# Substitutions in a minibinder against an N-acetyltransferase domain

The site on this N-acetyltransferase domain-containing protein mixes aromatic and aliphatic side chains with acidic groups and exposed backbone. A binder has to cover the greasy surface while replacing the hydrogen bonds that nearby polar groups would otherwise make with water. The starting design is a helical minibinder of 75 residues.

Target sequence: MINIRKSHREDGDRVLEIWRNAVLATHDFLSPTDYAEITGEVRDFLPDAPLLLAVDENDRPLGFMLLNDSHMEALFIDPAHHGKGIGRGLVEYALGLSPFLTTDVNEQNEQASAFYLHLGFVKTGRSEQDGQGRPYPLLHLQFRAQRSI

Starting binder: DVEEEVQRILDDESLSDEEKKERLIRLLRRVFEERGSKKGELFLRMFARMSIESIRKLFGNMSPEGFLDILRRLQ

Co-folded model of the target and the binder:
Amino acid sequence: MINIRKSHREDGDRVLEIWRNAVLATHDFLSPTDYAEITGEVRDFLPDAPLLLAVDENDRPLGFMLLNDSHMEALFIDPAHHGKGIGRGLVEYALGLSPFLTTDVNEQNEQASAFYLHLGFVKTGRSEQDGQGRPYPLLHLQFRAQRSI
Amino acid sequence: DVEEEVQRILDDESLSDEEKKERLIRLLRRVFEERGSKKGELFLRMFARMSIESIRKLFGNMSPEGFLDILRRLQ
């Protein structure tokens, strides 16, 4: 049984572990120096971020999302628990809070965009640069139930 | 000049940690509203949960906007 709850500061070590496991599984191109720098920055913020956690029957976090009103800023699932519908469960929880849900994904991250498209998100736009002006294109996605077309 | 005002609040020894956070939240809310930032309220919720020490490290290293962009790239 998967439950969803708000994060607390004491979840911080496990949340960082999930983030680390997910990044190591998908971002092996990062240099050790870049990884160390990014890890230091994430350690400073992620435990304090207002996350929603997917937890198991023992209250152990398996995945998390960062939800800003109707916009999903981040979604991370522990790769040891892929294929259990955790990502879908988090997205469905967000849709229960607001039927209008958006997210942005890097165009180069085909696995993430395929996940959202399978859940019923559609591309609504594209930016040539990320939020800080770097040349990493973003796809803008919005959840559209089949009836919204 | 926003960075200067943030640093002035953080360095004001006459303010308690709670007073510093309250002033920072007021300042940053005004800035985010003037810029039309869709992420402003999220940052304010994060700041409210952070210690003053953590906030000081943040402004010494990277903006909260930069951190969220990193998460977005890695998701």

Every structure and outcome here comes from computation, and nothing is measured. Each round makes substitutions in the working design, the best binder so far, and compares the variant with it.

## Round 1: K39P+M50R

Binder K39 forms a salt bridge with target E73, and binder M50 rests against target D48. The predicted interaction with the target suffers. The variant has no reliable pose and is dropped. Proline removes the charge and may disturb helix 3, though M50R could also contribute.

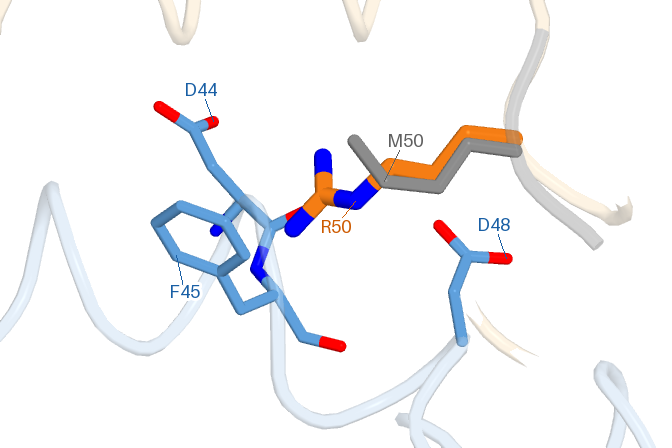
M50R overlaid on the earlier pose near target D44, F45 and D48, with the old side chain gray, the new one orange and target residues blue. The close-ups each come from a single predicted structure, whose polar contacts are dashed; the description keeps to bonds found in a majority of the models.

## Round 2: L42S+F67Y+L71N+L74P

Binder L42 contacts target P50, L66 and N68, while F67 meets target F45. Binder L71 and L74 share target F76, with L74 also reaching target V23 and H27. The variant is predicted to bind worse. Its placement is uncertain, plausibly because three leucines give way to polar or helix-breaking residues.

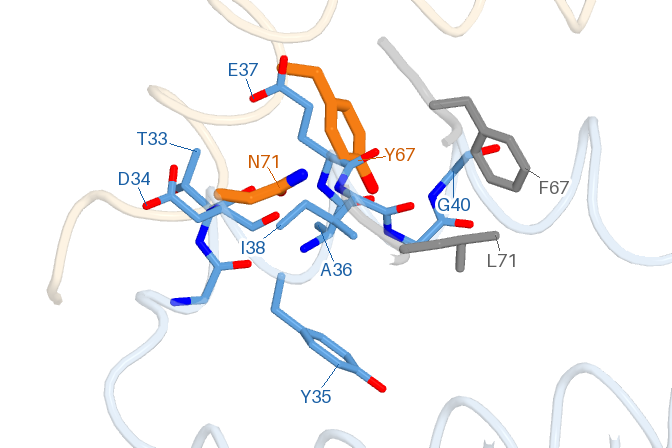
F67Y and L71N overlaid on the earlier pose, beside target P32 through G40.

## Round 3: L42S+R49T+L68S+D69Q

Besides L42, this round replaces binder R49, which hydrogen-bonds to target S7 and the backbone of D48 and A49. Binder L68 grazes target L66, and D69 bonds to the backbone of target Q132 near the like-charged D130. Modelled binding is inferior to the working design's. No dependable pose emerges; threonine is probably too short for arginine's bonds, one of several possible losses.

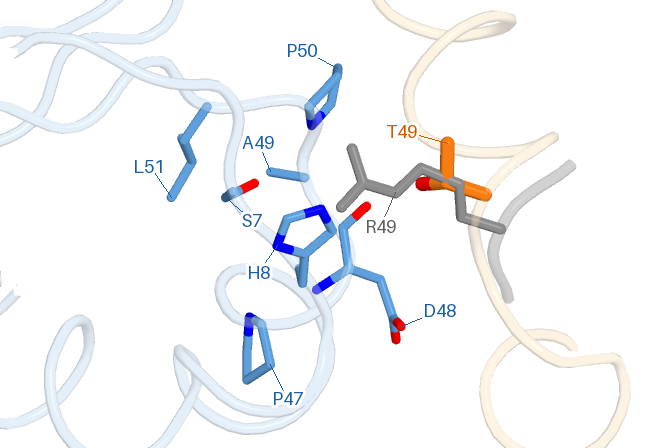
R49T overlaid on the earlier pose, near target S7, D48, A49 and P50.

## Round 4: L42V+R49I

Binder L42 and R49 both lean on target P50. Computationally, the variant binds unfavorably compared with the working design. Its position is unresolved. Both replacements are β-branched, which helices tolerate less well, and isoleucine's side chain cannot hydrogen-bond, so either could be responsible.

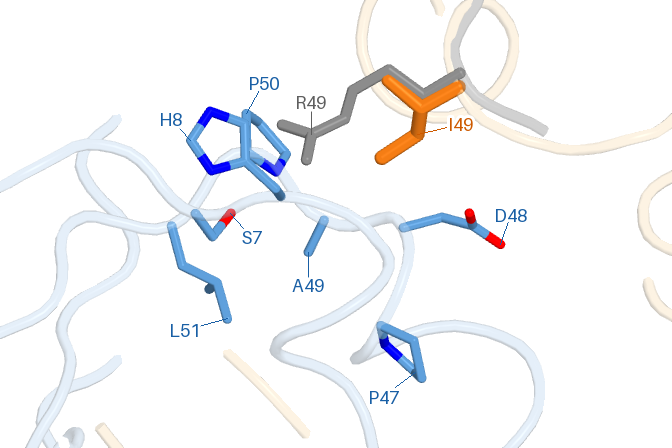
R49I overlaid on the earlier pose, near target S7, D48, A49 and P50.

## Round 5: D69Q+R72Y

Binder D69 sits near target D130 and Q132, while R72 pairs with target E73 and lies against D104 and L138. The modelled interaction suffers. With no trustworthy pose, one inference is that losing a cation beside two target acids outweighs any relief of repulsion at position 69.

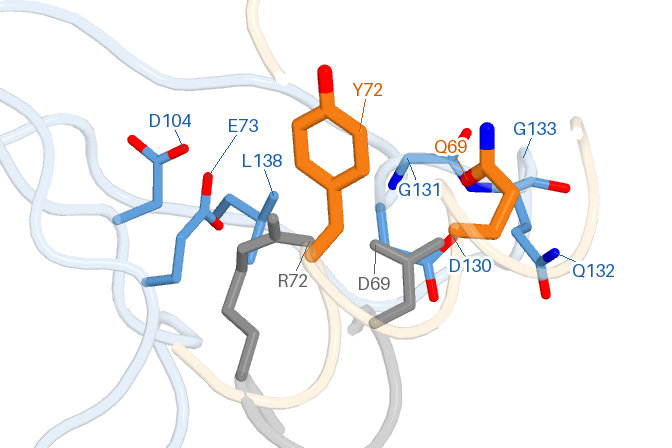
R72Y and D69Q overlaid on the earlier pose, among target E73, D104, D130 and Q132.

## Round 6: L42A+R49K+L58I+R73K

Along with L42 and R49 at target P50, this round changes binder L58, which touches target F45, and binder R73, which lies on target Y136 near R134. The binder is expected to bind worse. It does not dock convincingly. The charges survive, so the cost may lie in lost leucine packing or arginine's broader hydrogen bonding.

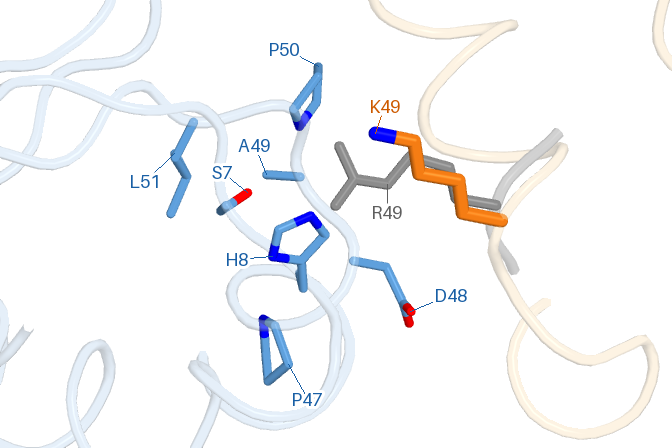
R49K overlaid on the earlier pose, near target S7, D48, A49 and P50.

## Round 7: K39R+L74M

Binder K39 pairs with target E73, and binder L74 sits against target V23, H27 and F76. In predicted binding, the variant is superior, and it becomes the working design.

R39 keeps the salt bridge. M74 retains target V23 and H27 and trades F76 for W19 and I38, while binder D69 gains a salt bridge to target R134. Flexible, unbranched methionine may reach farther into this hydrophobic pocket, although its effect is not separated from K39R.

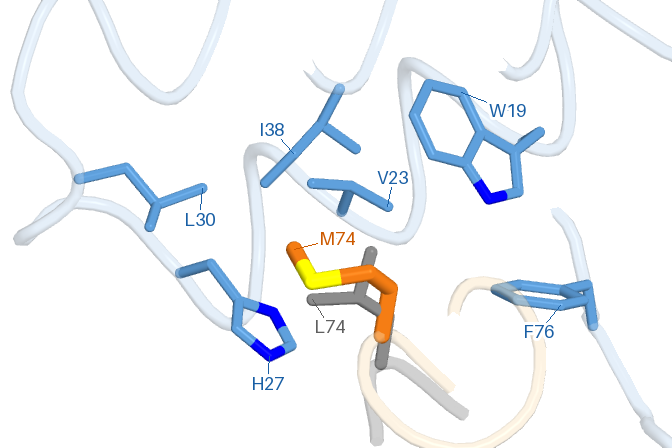
L74M among target W19, V23, H27, L30, I38 and F76.

## Round 8: I70L+R72K

Binder I70 touches target E41, and binder R72 now only rests against target D104 and L138. Computed binding compares favorably with the working design, and both substitutions carry forward.

L70 meets target I38 and V42, more suitable partners for a hydrocarbon than glutamate. K72 forms salt bridges with target E73 and D104 and a hydrogen bond to H71, suggesting that its compact charge fits between the acids. Either change could drive the gain. Elsewhere, binder M46 adds packing on target F45 and P50, binder L71 leaves target F76, and binder D69 moves from target D130 and R134 to G131.

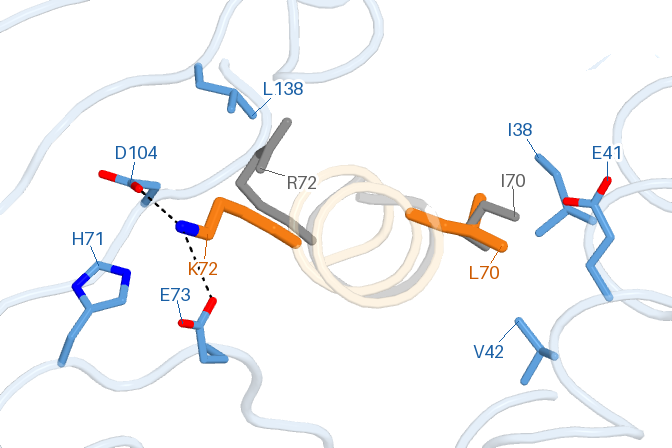
R72K and I70L with target I38, V42, H71, E73 and D104.

## Round 9: S51E+I52P

Neither binder S51, in a loop, nor I52, at the start of helix 4, has a steady target contact. The predicted interaction suffers greatly. No reliable pose remains, and the contacts do not explain why.

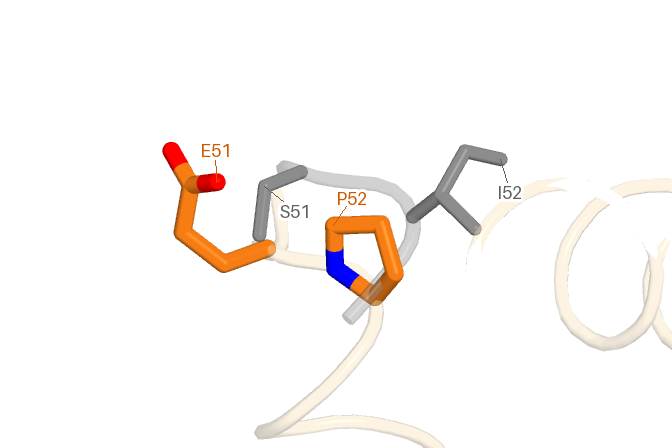
S51E and I52P, with no target residue close enough to draw.

## Round 10: R49N+M62W+E65L+Q75R

Binder R49 bonds to target S7, D48 and A49, M62 covers target E41 and F45, and E65 brushes target Q132. Binder Q75 hydrogen-bonds to target T103 and Y116 and the backbone of L75, D104 and N106. The variant is predicted to bind far worse. It cannot be placed with confidence, perhaps because two hydrogen-bond networks are disturbed together.

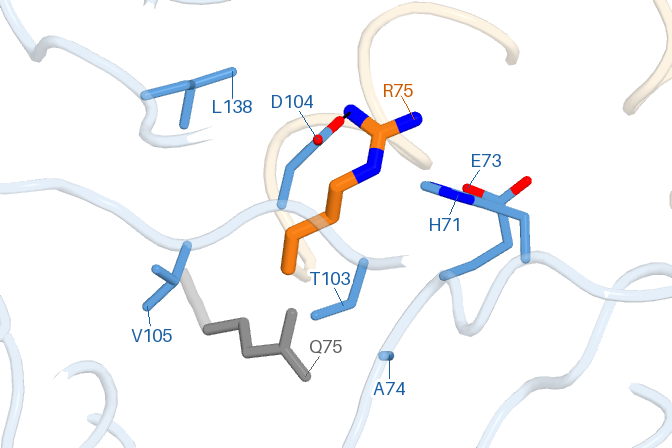
Q75R near target A74, T103, D104 and V105.

## Round 11: S54D+F67L+L70F+R73H

Binder S54 skims target F45 and D48, F67 contacts target F45 and L46, and L70 meets target I38 and V42. Binder R73 now forms a salt bridge with target D130. Modelled binding is far inferior to the working design's. The pose is indeterminate; reshaped hydrophobic packing, a lost salt bridge and a new acid near target D48 are all candidate causes.

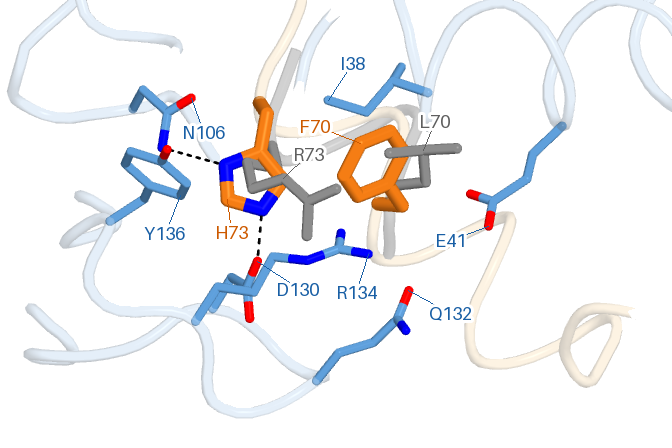
R73H and L70F near target I38, E41, D130, R134 and Y136.

## Round 12: I52P+S54P

Binder I52 makes no lasting target contact, and S54 only grazes target F45 and D48. Computationally, the variant binds much less favorably than the working design. It has no credible pose, a result that such sparse contacts cannot account for.

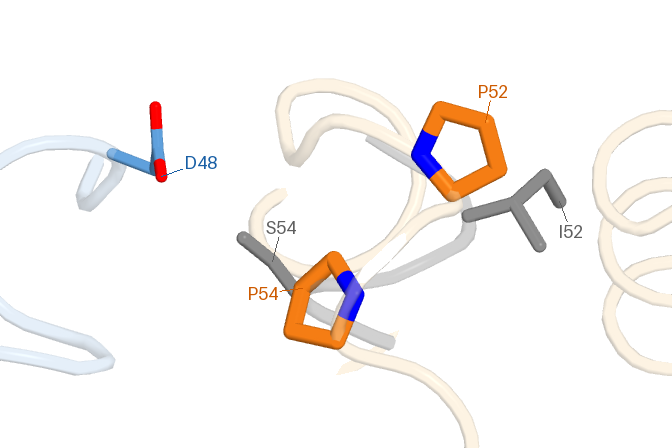
S54P and I52P, with target D48.

## Round 13: R39E+R45N+R73I+M74I

Binder R39 and R73 pair with target E73 and D130, respectively. Binder R45 touches target P50 and bonds to the backbone of L67, while M74 fills the pocket by target W19. The modelled interaction suffers severely. No clear pose results. Removing three cations and placing an acid opposite target E73 probably hurts, and branched isoleucine may fit the pocket poorly.

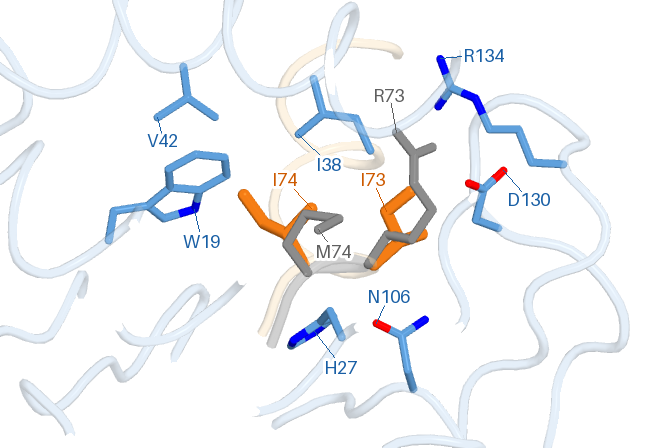
R73I and M74I near target W19, H27, I38, D130 and R134.

## Round 14: R45L+M46Y+L58F+L68V

Binder R45 and M46 share target P50, M46 and L58 share target F45, and L68 lightly touches target L66 and E73. The binder is expected to bind far worse. Its placement is unresolved, and two added rings may crowd target F45.

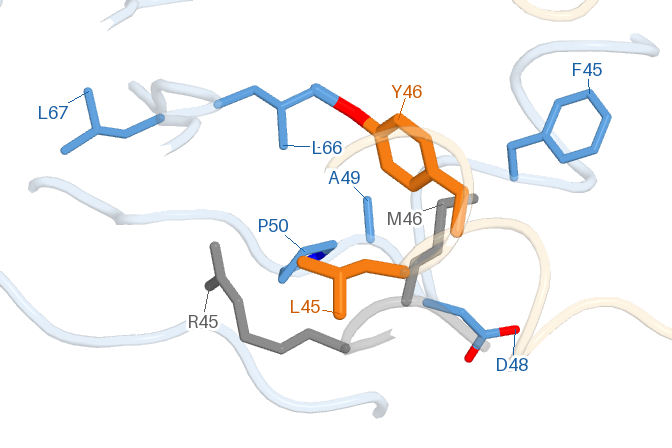
M46Y and R45L near target F45, P50, L66 and L67.

## Round 15: L27Y+L28M+S51E+S54P

Binder L27, L28 and S51 have no steady target contacts, and S54 skims target F45 and D48. In predicted binding, the variant is superior, and it becomes the working design.

Y27 and M28 stay off the interface, E51 brushes target R9, and P54 grazes target F45. Binder R45 loses its bond to target L67. These contacts hardly explain the gain, which may arise within the binder's fold. S51E and S54P each appeared in a losing variant, so their effects seem to depend on context.

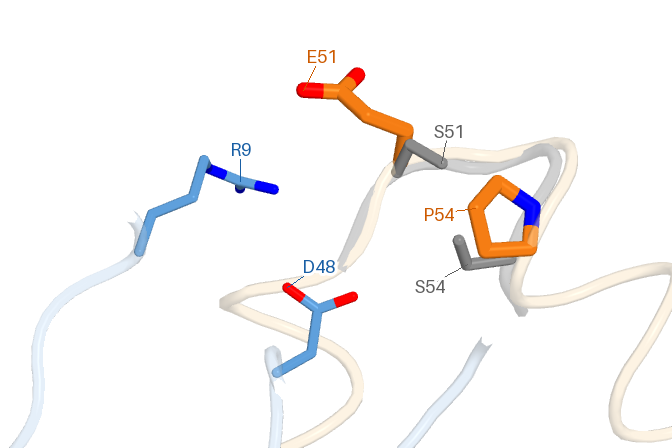
S54P and S51E with target R9 and D48.

## Round 16: L24I+F43L+I52P

None of binder L24, F43 and I52 steadily touches the target. Computed binding compares favorably with the working design, and all three substitutions are kept.

The new residues also stay clear of the target, though binder R49 gains packing on target A49. Altered internal packing may position helix 3 better. I52P now coexists with both S51E and S54P, so neither pairing from rounds 9 and 12 is inherently incompatible.

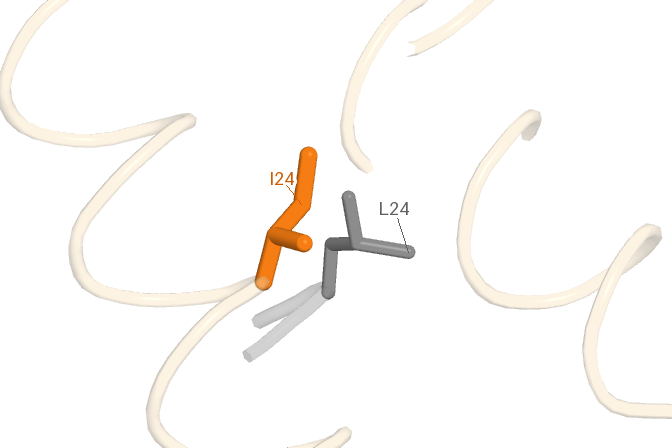
L24I, with no target residue close enough to draw.

## Round 17: L42K+R49H+D69Q+R73A

Binder L42 contacts target L66 and N68, and R49 bonds to target S7, R9, D48 and A49. Binder D69 bonds to target Q132, and R73 pairs with target D130. The predicted interaction suffers greatly. No reliable pose survives, plausibly because a hydrophobic contact and two arginine anchors go at once.

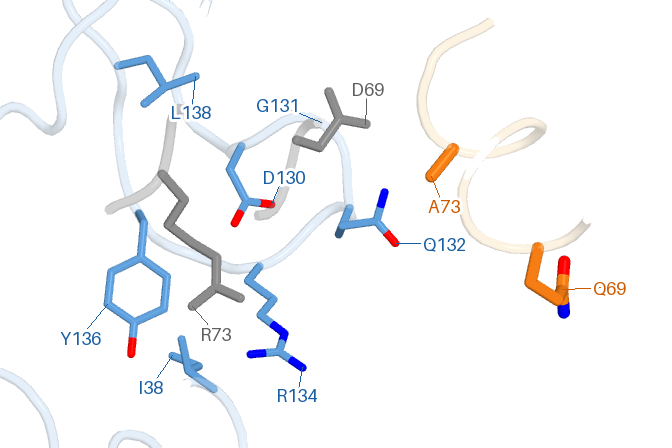
R73A and D69Q overlaid on the earlier pose, near target D130, Q132, R134 and Y136.

## The final design

The best design comes from round 16 and carries L24I+L27Y+L28M+K39R+F43L+S51E+I52P+S54P+I70L+R72K+L74M. It is predicted to bind far better than the start, with a confidently modelled interface.

Final binder: DVEEEVQRILDDESLSDEEKKERIIRYMRRVFEERGSKRGELLLRMFARMEPEPIRKLFGNMSPEGFLDLLKRMQ

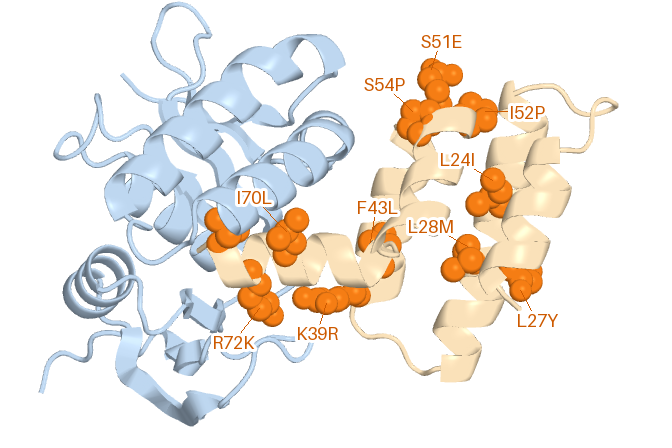
The final complex, with the target pale blue, the binder pale orange and side chains that differ from the start as orange spheres.

## What this target wants

The predictions favor a hydrophobic face built mainly from helices 3 and 5. Binder M46, L58 and F67 surround target F45, leucine at 42 covers target L66, and leucine at 70 meets target I38 and V42. A flexible methionine at 74 suits the pocket lined by target W19, V23, H27, L30, I38 and F76.

Around that face, the models favor cations opposite the target's acids: binder R39 at E73, K72 between E73 and D104, K57 at D44, and R73 at D130. Binder E51 supplies the reverse pairing with target R9. Hydrogen bonds come from arginine at 49, reaching target S7 and nearby backbone, aspartate at 69, beside target Q132, and the terminal glutamine, reaching target T103 and Y116.

The predictions argue against stripping these charges, shrinking the leucines or crowding target F45. Every variant that replaces binder L42, R49, D69 or R73 fares worse, though always with other substitutions present, so no single position is shown to be essential. Positions with little target contact also appear to matter, and are best judged in combination.